# A helical minibinder for an ERCC4 domain-containing protein

A phenylalanine stood out from a helix in the middle of this site, on an ERCC4 domain-containing protein from the DPANN group of archaea. Isoleucines and a methionine lay nearby, with a lysine, a histidine and a tyrosine around the edges. The structures and binding effects described here, however believable, were computed and not measured.

Target sequence: MKKILDIFSSKKTKPKTPITIVLDHREKNSLIPSELMKLGFTLEFKQLPVGDYLINKTAIERKTISDFKTSIINKRIMRQLLELKQYPSHLMILEGLENENPYSGIIHENAFRGFLLSILTDYQIPIIFTLNEKDTARYISVLAKKQKKSAPSIRASKIFLTEKERLQFILEGFPQIGPSTSTKLLSHFKTIKNIANASEEELRNLIGKKSEIIYKLFNLQILS

Starting binder: MDPLARLLSLELDPEEAGRLLVAFLEAMALADSEEAERRAEEIFEEAIRWAEEEVERRRRRRR

Predicted structure:
């Protein structure tokens, strides 16, 4: 209840200084910079190594639907996607639904759908469609004003795991075992081997009913 | 004609089209020379011919 009411609290006044948005020089040719300034942002133009905008550690690649299709036809799209994916938090915006038909032109609609779904599901690159440049600026505005979340879960940051975090990652693979329980297990038993060799009573004394799942899985025999 | 333009226009199922298109474009993105690009196009030429024949076979069944 208290956390829900905090959403509506007036305690979060707007900062005295405007929020600065970092964007690539190439975006000067769009209406988005002027829209962002109308919304009260300060802009910093840079040569970005990845993407068109950098917002709260999220790299944003912006393409009109026409530009997206052109990047498929000229074979540049995959390199751009692979570069975008190297940034830890990333998003692609496909802009122009109000004026552009995604399914028109030389790209068969089945190829468009198939490729788009592969980007989303196989490469796990988030995609947002926007109506126009003004709508894109509004999405960027919302992202830029978004409050910093608590530290990401260990599963979300696999590439930067320390040895301790790797052990936590392994233990958090058990059902119902979260960060708190994995930390308790490692603090008490020190190694995964010791956890595996622990009696059910020892596990129960430390983590309660969750011990049943861990003990069962450690003793589960796979036949054939 | 350009293998990519032929692939993009084919009436394949979305899953078939997506897999072929990703495989081709990924090979092109990973190629580090014009020679590597030509080899990728040559490899995919056979796959695209098979796709073209399959599309034509499906059209003949509908007639």
């Amino acid at each position: 209840m208290k956390k829900i009411l905090d959403i509506f609290s007036s305690k979060k006044t707007k900062p005295k200084t405007p929020i600065t948005i970092v964007l690539d020089h190439r975006e000067k040719n769009s209406l988005i910079p002027s829209e962002l300034m109308k919304l009260g942002f300060t802009l910093e133009f840079k040569q970005l190594p990845v993407g068109d905008y950098l917002i709260n550690k999220t790299a944003i690649e912006r393409k009109t639907i026409s530009d997206f299709k052109t990047s498929i036809i000229n074979k540049r799209i995959m390199r751009q996607l692979l570069e975008l994916k190297q940034y830890p938090s990333h998003l692609m915006i496909l802009e122009g639904l109000e004026n552009e038909n995604p399914y028109s032109g030389i790209i068969h609609e089945n190829a468009f759908r198939g490729f788009l779904l592969s980007i989303l599901t196989d490469y796990q690159i988030p995609i947002i469609f926007t109506l126009n440049e003004k709508d894109t600026a509004r999405y960027i505005s919302v992202l830029a004003k978004k409050q910093k979340k608590s530290a990401p879960s260990i599963r979300a940051s696999k590439i930067f795991l320390t040895e301790k975090e790797r052990l936590q990652f392994i233990l958090e693979g058990f059902p119902q075992i979260g960060p708190s329980t994995s930390t308790k297990l490692l603090s008490h038993f020190k190694t995964i081997k010791n956890i595996a060799n622990a009696s059910e009573e020892e596990l129960r004394n430390l983590i309660g009913k969750k011990s049943e799942i861990i003990y069962k899985l450690f003793n589960l025999q796979i036949l054939s | 004609m350009d293998p990519l333009a032929r692939l993009l226009s084919l009436e394949l199922d979305p899953e078939e089209a997506g897999r072929l298109l990703v495989a081709f474009l990924e090979a092109m993105a990973l190629a580090d020379s014009e020679e590597a690009e030509r080899r990728a196009e040559e490899i995919f030429e056979e796959a695209i011919r098979w796709a073209e024949e399959e599309v034509e076979r499906r059209r003949r069944r509908r007639r």

Residues numbered up to 63 below are the binder's, and those from 72 upward are the target's. The binder's first helix lay against Ile72, Ile73 and Ile107, a loop passed His108 and Asn110, and its second helix crossed the central Phe115 toward Met78 and Arg79. Each candidate was made from the baseline, the best design up to that point, and compared with it.

## The first helix and the loop

The first candidate changed leucine 8 to tyrosine, serine 9 to histidine and proline 14 to alanine. Against the baseline, it lost heavily on predicted affinity. Leu8 had nestled among Ile72, Ile73 and Ile107, with Ser9 grazing Ile106 and His108, and Pro14 resting on Asn110. The variant could not be placed reliably, but a large, polar-tipped ring may have fitted poorly among the isoleucines.

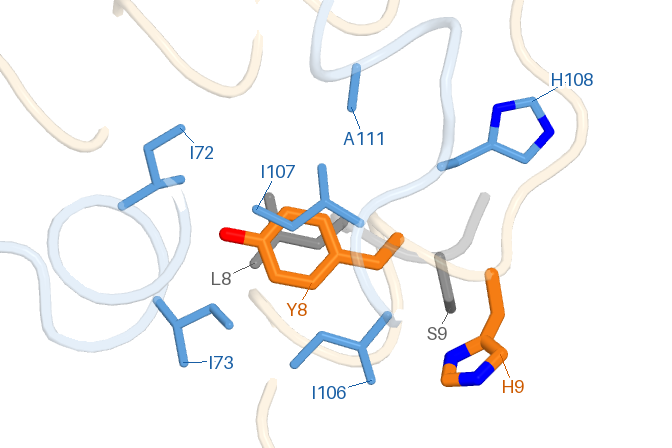
Leucine 8 to tyrosine and serine 9 to histidine near Ile72, Ile73, Ile107 and His108, with old side chains gray, new ones orange and target residues blue. Only one of the repeated predictions is pictured each time, with dashes for its possible hydrogen bonds; only those that persist from model to model count as bonds in the text.

For leucine 8 to histidine with serine 9 to valine, the direction of predicted binding was steeply downward. Again no trustworthy binding arrangement emerged. Histidine would bring polar nitrogens into a greasy patch, and β-branched valine is a poor helix former, so either could have contributed.

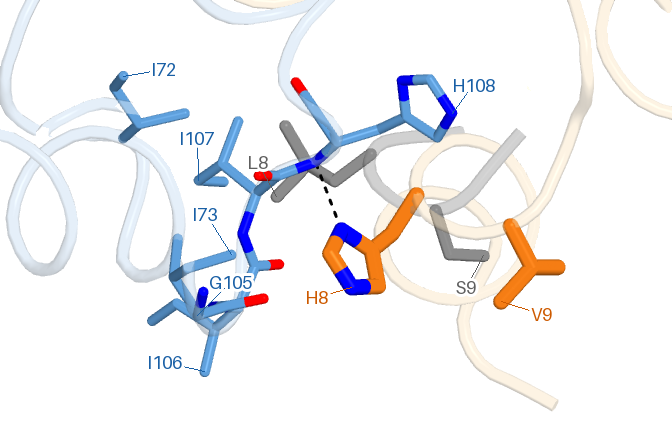
Leucine 8 to histidine and serine 9 to valine beside Ile72, Ile73, Ile107 and His108.

A candidate combining glutamate 11 to proline, alanine 17 to serine and leucine 21 to isoleucine was expected to gain affinity, and became the baseline. Pro11 kept the contact with His108, and Ser17 the one with Ala111. Ile21 touched Ala111 as well as Phe115, where leucine had reached only the latter. Snugger packing or a stiffer loop could explain the gain, though the substitutions were not separated.

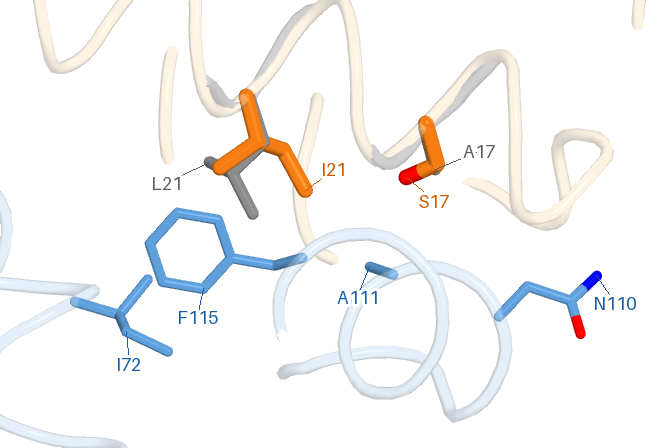
Leucine 21 to isoleucine and alanine 17 to serine near Ala111 and Phe115.

With serine 9 to tyrosine, proline 11 to leucine and serine 17 to phenylalanine, the design probably bound far worse, by the prediction. Its position on the target was uncertain. All three side chains had grown, and a phenyl ring may have lacked room where Ser17 met Ala111.

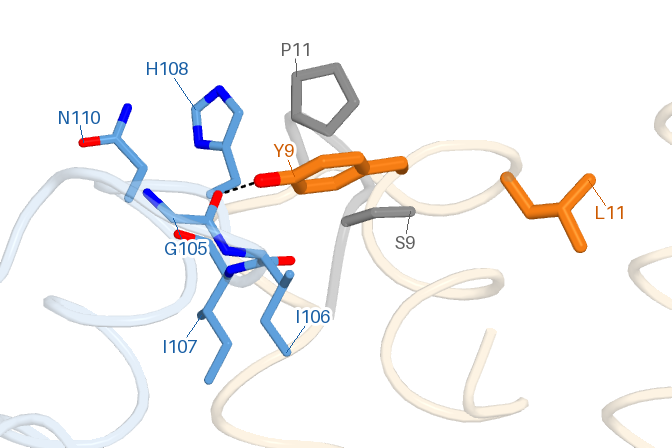
Serine 9 to tyrosine and proline 11 to leucine beside Ile106, Ile107, His108 and Asn110.

## The second helix and the Phe115 patch

The next candidate carried leucine 20 to isoleucine, glutamate 26 to valine and arginine 63 to glutamine. It trailed the baseline on computed affinity. Positions 20 and 63 had no lasting contact with the target before or after. Val26 reached Met78 but could not replace the hydrogen bond from Glu26 to Tyr123, a plausible source of the loss.

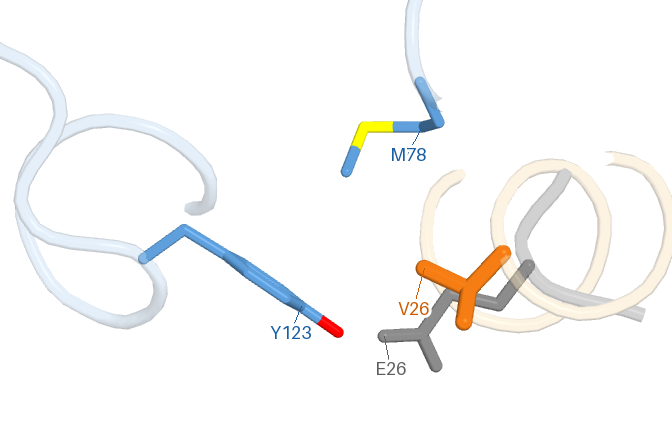
Glutamate 26 to valine, with Met78 and Tyr123.

Valine 22 to methionine, with phenylalanine 44 to leucine, sent predicted binding upward, and both were carried forward. Val22 had touched Phe115 and Tyr123. The longer, flexible methionine kept those and added Met78, Ser118 and Ile119, apparently filling a mostly hydrophobic hollow. Position 44, in the third helix, stayed off the interface. The gain came although Asp2 lost its salt bridge to Lys75.

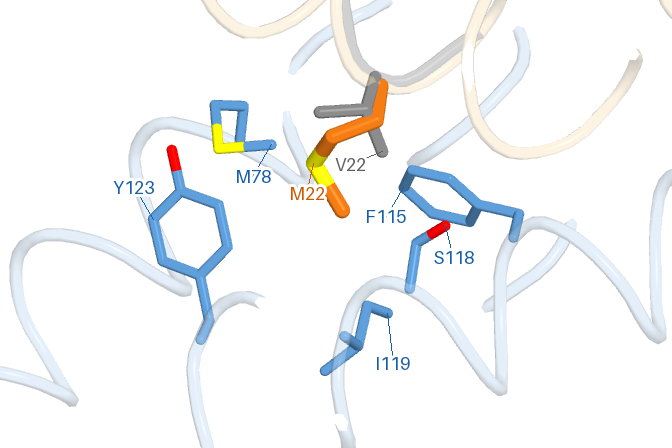
Valine 22 to methionine among Met78, Phe115, Ser118, Ile119 and Tyr123.

## The flanks around Asn110 and Ile73

The variant with leucine 12 to methionine and phenylalanine 24 to histidine was expected to keep about the baseline's affinity, and was not adopted. Position 12 bonded to Asn110 through its backbone, which methionine preserved. His24 only brushed Lys75, where phenylalanine had lain against it, and Ser17 left Ala111. A new salt bridge from Glu41 to Lys75 may have compensated.

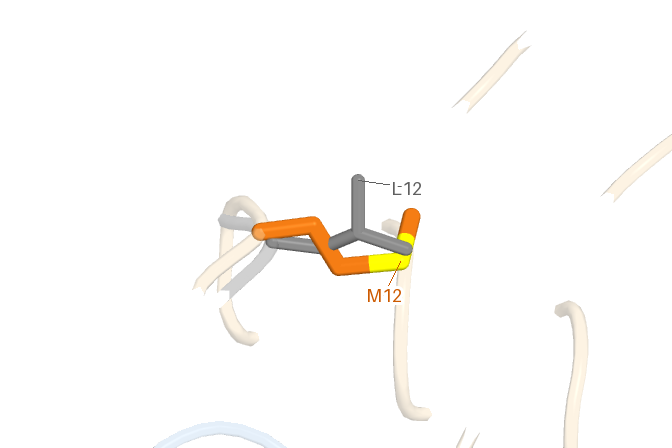
Leucine 12 to methionine, with no target residue near enough to be drawn.

Alanine 5 to serine, leucine 8 to methionine and serine 9 to threonine gave a candidate predicted to bind less well. Met8 retained Ile72, Ile107 and the backbone-to-backbone hydrogen bond with His108, but lost Ile73. Positions 5 and 9 remained peripheral. Leucine's branched end may have filled the patch better, and serine and threonine could also have weakened the helix.

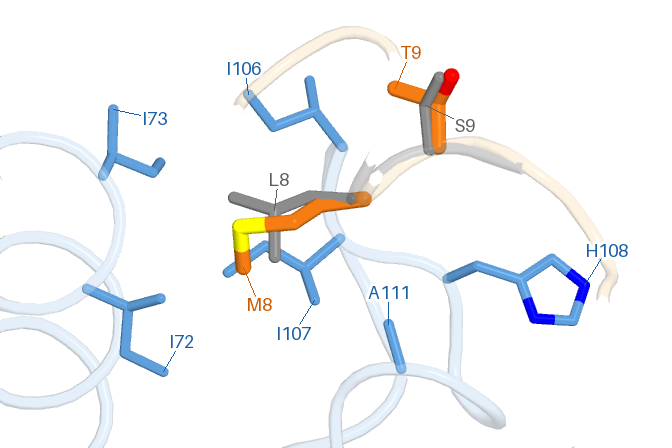
Leucine 8 to methionine and serine 9 to threonine near Ile72, Ile73, Ile107 and His108.

## Ile73 and the surface near Gly114

Against the baseline, leucine 4 to glutamine with glycine 18 to tyrosine lost badly on modelled affinity. Gln4 gave up Lys75 and hydrogen-bonded to the backbone of Ile72 and Ile73. Tyr18 pressed against Ala111, Gly114 and Phe115, on a helix that glycine had only skimmed. Other contacts formed too, but Leu8 lost Ile72, Ile73 and its bond to His108, suggesting that the binder had been shifted out of its seat.

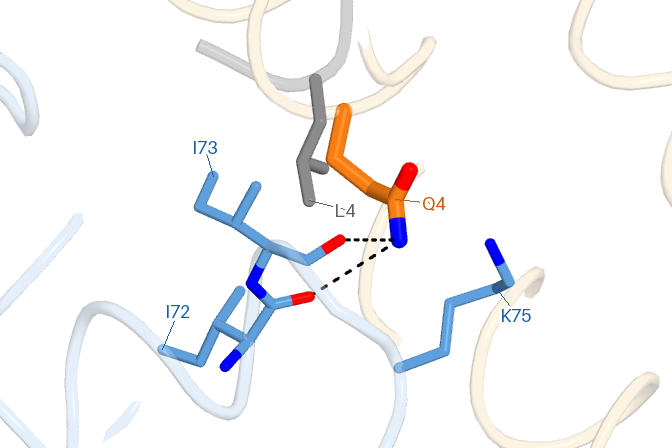
Leucine 4 to glutamine beside Ile72, Ile73 and Lys75.

For alanine 5 to leucine with glycine 18 to glutamate, computed binding went sharply down. Leu5 settled against Ile73 and Ile106, where alanine had just grazed Ile106. Glu18 met Gly114 and hydrogen-bonded to Ser118, but brought its negative charge close to Asp122, while Met22 lost Ile119. Repulsion and crowding at position 18 seemed the likelier causes.

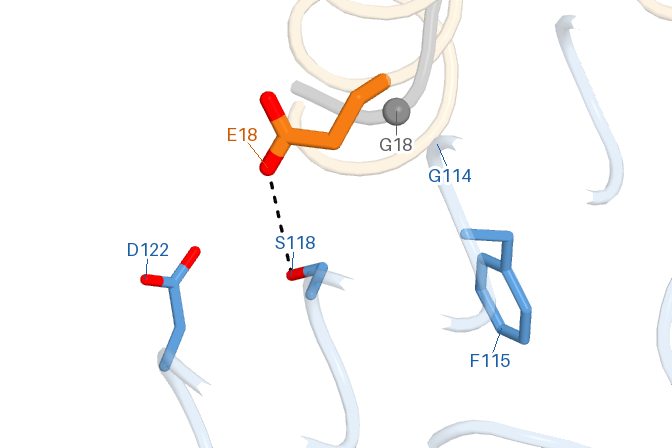
Glycine 18 to glutamate near Gly114, Phe115, Ser118 and Asp122.

## Met78 and its neighbors

A candidate with leucine 25 to histidine and alanine 29 to aspartate was expected to lose affinity. His25 kept Lys75 and Met78, reached Ile77 and hydrogen-bonded to the backbone of Ile72, but left Phe115. Asp29 stayed on Met78 and formed a salt bridge with Arg79, while Met22 lost Met78. The new polar bonds apparently did not repay the disturbed hydrophobic center.

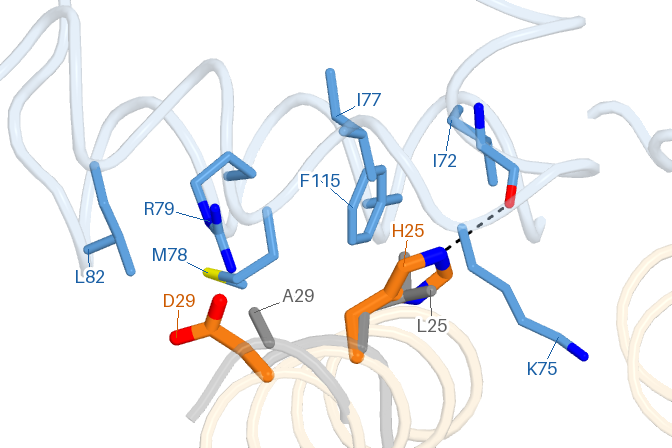
Leucine 25 to histidine and alanine 29 to aspartate around Ile72, Met78, Arg79 and Phe115.

With leucine 10 to glutamate and methionine 22 to asparagine, the prediction was for much poorer binding. No dependable model of the complex resulted. Leu10 had been a marginal neighbor of His108, so suspicion fell on position 22, where a short, polar amide would be ill suited to the hollow methionine had filled.

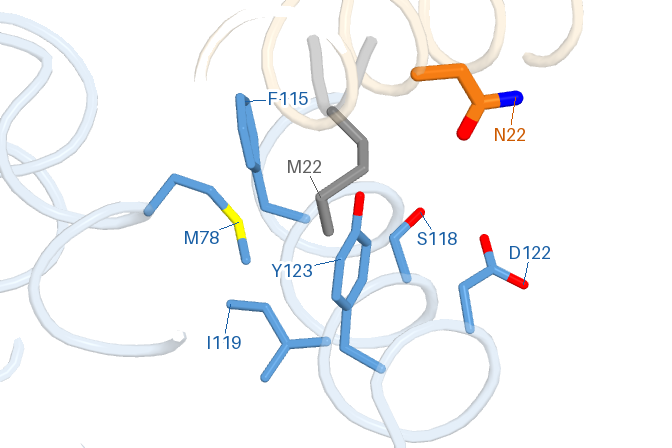
Methionine 22 to asparagine among Met78, Phe115, Ile119 and Tyr123.

Proline 11 to leucine with glutamate 26 to tryptophan fell far behind the baseline on predicted affinity. This variant also lacked a reliable placement. It removed both the rigid proline beside His108 and the carboxylate that had bonded to Tyr123. Leu11 had appeared in an earlier large loss, but never alone, so its share was unclear.

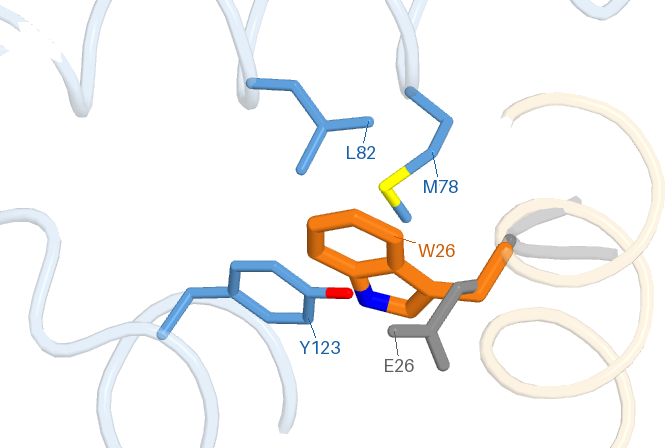
Glutamate 26 to tryptophan near Met78, Leu82 and Tyr123, with the variant laid onto the baseline's pose.

Methionine 22 to leucine with leucine 25 to isoleucine moved modelled binding steeply downward. Leu22 touched only Asp122 and Tyr123, abandoning Met78, Phe115, Ser118 and Ile119. Ile25 held Met78 and Phe115 but lost Lys75, although Asp2 regained its salt bridge there. Both substitutions preserved hydrophobicity, which suggested that reach and shape mattered too.

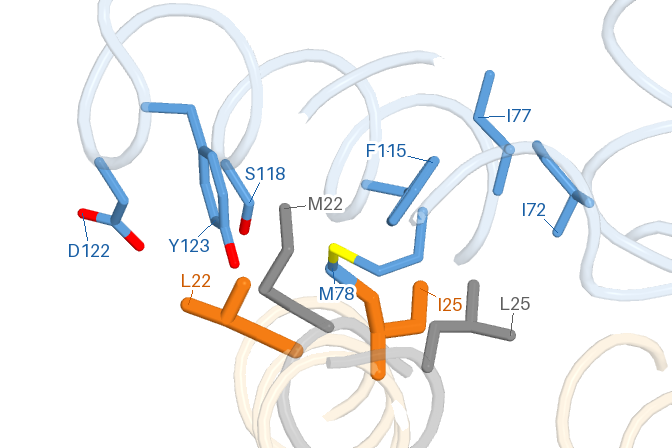
Methionine 22 to leucine and leucine 25 to isoleucine near Met78, Phe115, Asp122 and Tyr123.

## Lys75, Arg79 and the rim

The candidate with phenylalanine 24 to tyrosine and methionine 28 to leucine was expected to gain affinity, and became the baseline. Tyr24 kept a ring against Lys75. Leu28 joined it there, where Met28 had made no lasting contact in the preceding baseline, and Leu30 reached Leu82. Lysine has a long hydrocarbon stem, and covering it more fully may have helped.

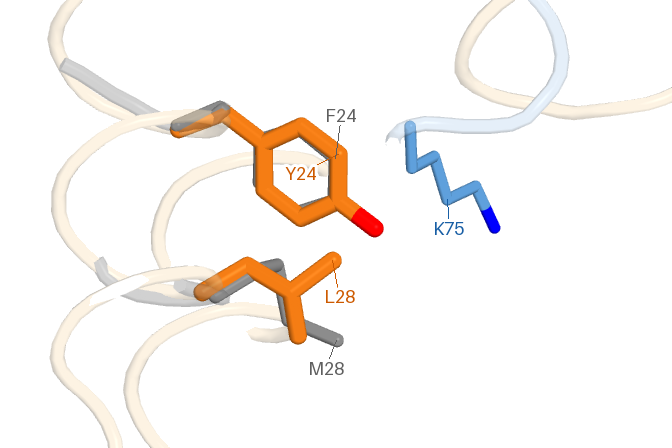
Phenylalanine 24 to tyrosine and methionine 28 to leucine around Lys75.

Serine 9 to histidine, aspartate 13 to threonine and alanine 29 to tryptophan produced a design predicted to bind far worse. His9 gained a hydrogen bond to the backbone of Ile106, and position 13 still only brushed Asn110. Trp29 touched Met78, Arg79 and Leu82, but the backbone hydrogen bond that Ala29 had made to Arg79 disappeared, as did the contact between Leu30 and Leu82. The bulky ring may have held the helix end away.

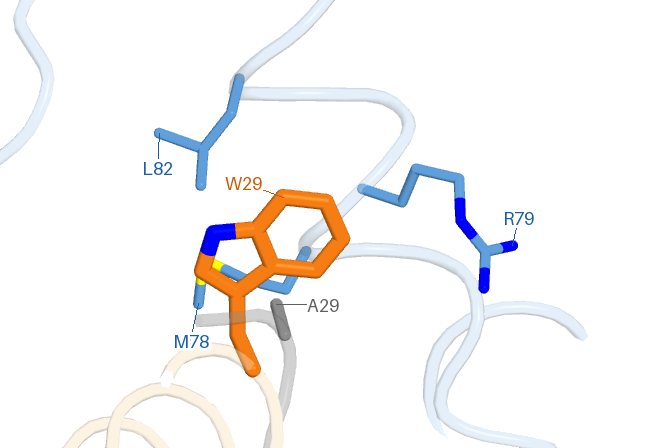
Alanine 29 to tryptophan against Met78, Arg79 and Leu82.

Alanine 5 to arginine with arginine 19 to lysine roughly tied on computed affinity, and the baseline stayed. Arg5 lay against Ile73 and Ile106, position 19 still skimmed Ser118, and Tyr24 gained a hydrogen bond to Lys75. Position 5 thus seemed to have room for a long side chain, with no evident benefit.

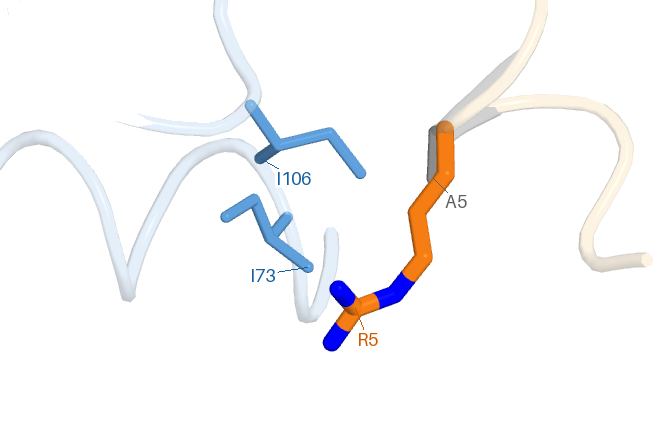
Alanine 5 to arginine beside Ile73 and Ile106.

For leucine 12 to asparagine with leucine 28 to methionine, predicted binding dropped sharply. Asn12 kept the backbone bond to Asn110. Met28 lost hold of Lys75, although Tyr24 hydrogen-bonded to it. These contacts did not explain so large a loss, since earlier baselines had carried Met28. Position 12 may need a hydrophobic side chain to support the binder's own fold.

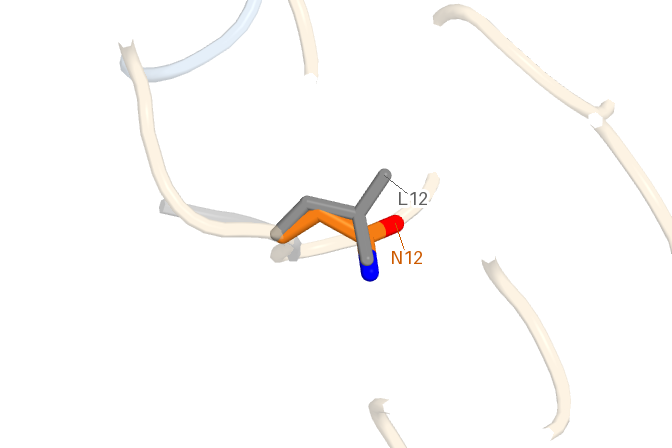
Leucine 12 to asparagine, with no target residue close enough to appear.

## The interface as a whole

The best design carried Pro11, Ser17, Ile21, Met22, Tyr24, Leu28 and Leu44. It was predicted to bind far better than the starting binder, with a confidently modelled interface.

Final binder: MDPLARLLSLPLDPEESGRLIMAYLEALALADSEEAERRAEEILEEAIRWAEEEVERRRRRRR

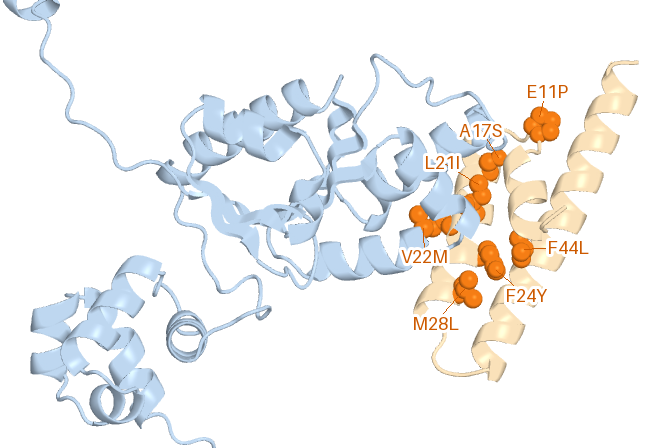
The whole final complex, with the target pale blue, the binder pale orange and side chains that differ from the start as orange spheres.

Because substitutions came in groups, the preferences at single positions were inferences. The predictions favored a closely fitted hydrophobic center, with Ile21, Met22 and Leu25 over Phe115 and the flexible methionine reaching Met78 and Ile119. On one flank they favored Leu4 against Ile73 and Leu8 among the isoleucines, followed by a loop with Pro11, a hydrophobic residue at 12 and backbone bonds to His108 and Asn110. On the other they favored Tyr24 and Leu28 along Lys75, with Glu26 bonded to Tyr123.

Small side chains fared best in the predictions at positions 9, 17, 18 and 29. The things to avoid were bulk at those positions, polar replacements at 4, 8, 12, 22 and 25, and a negative charge near Asp122. New hydrogen bonds and salt bridges did not rescue candidates whose hydrophobic fit had been disturbed.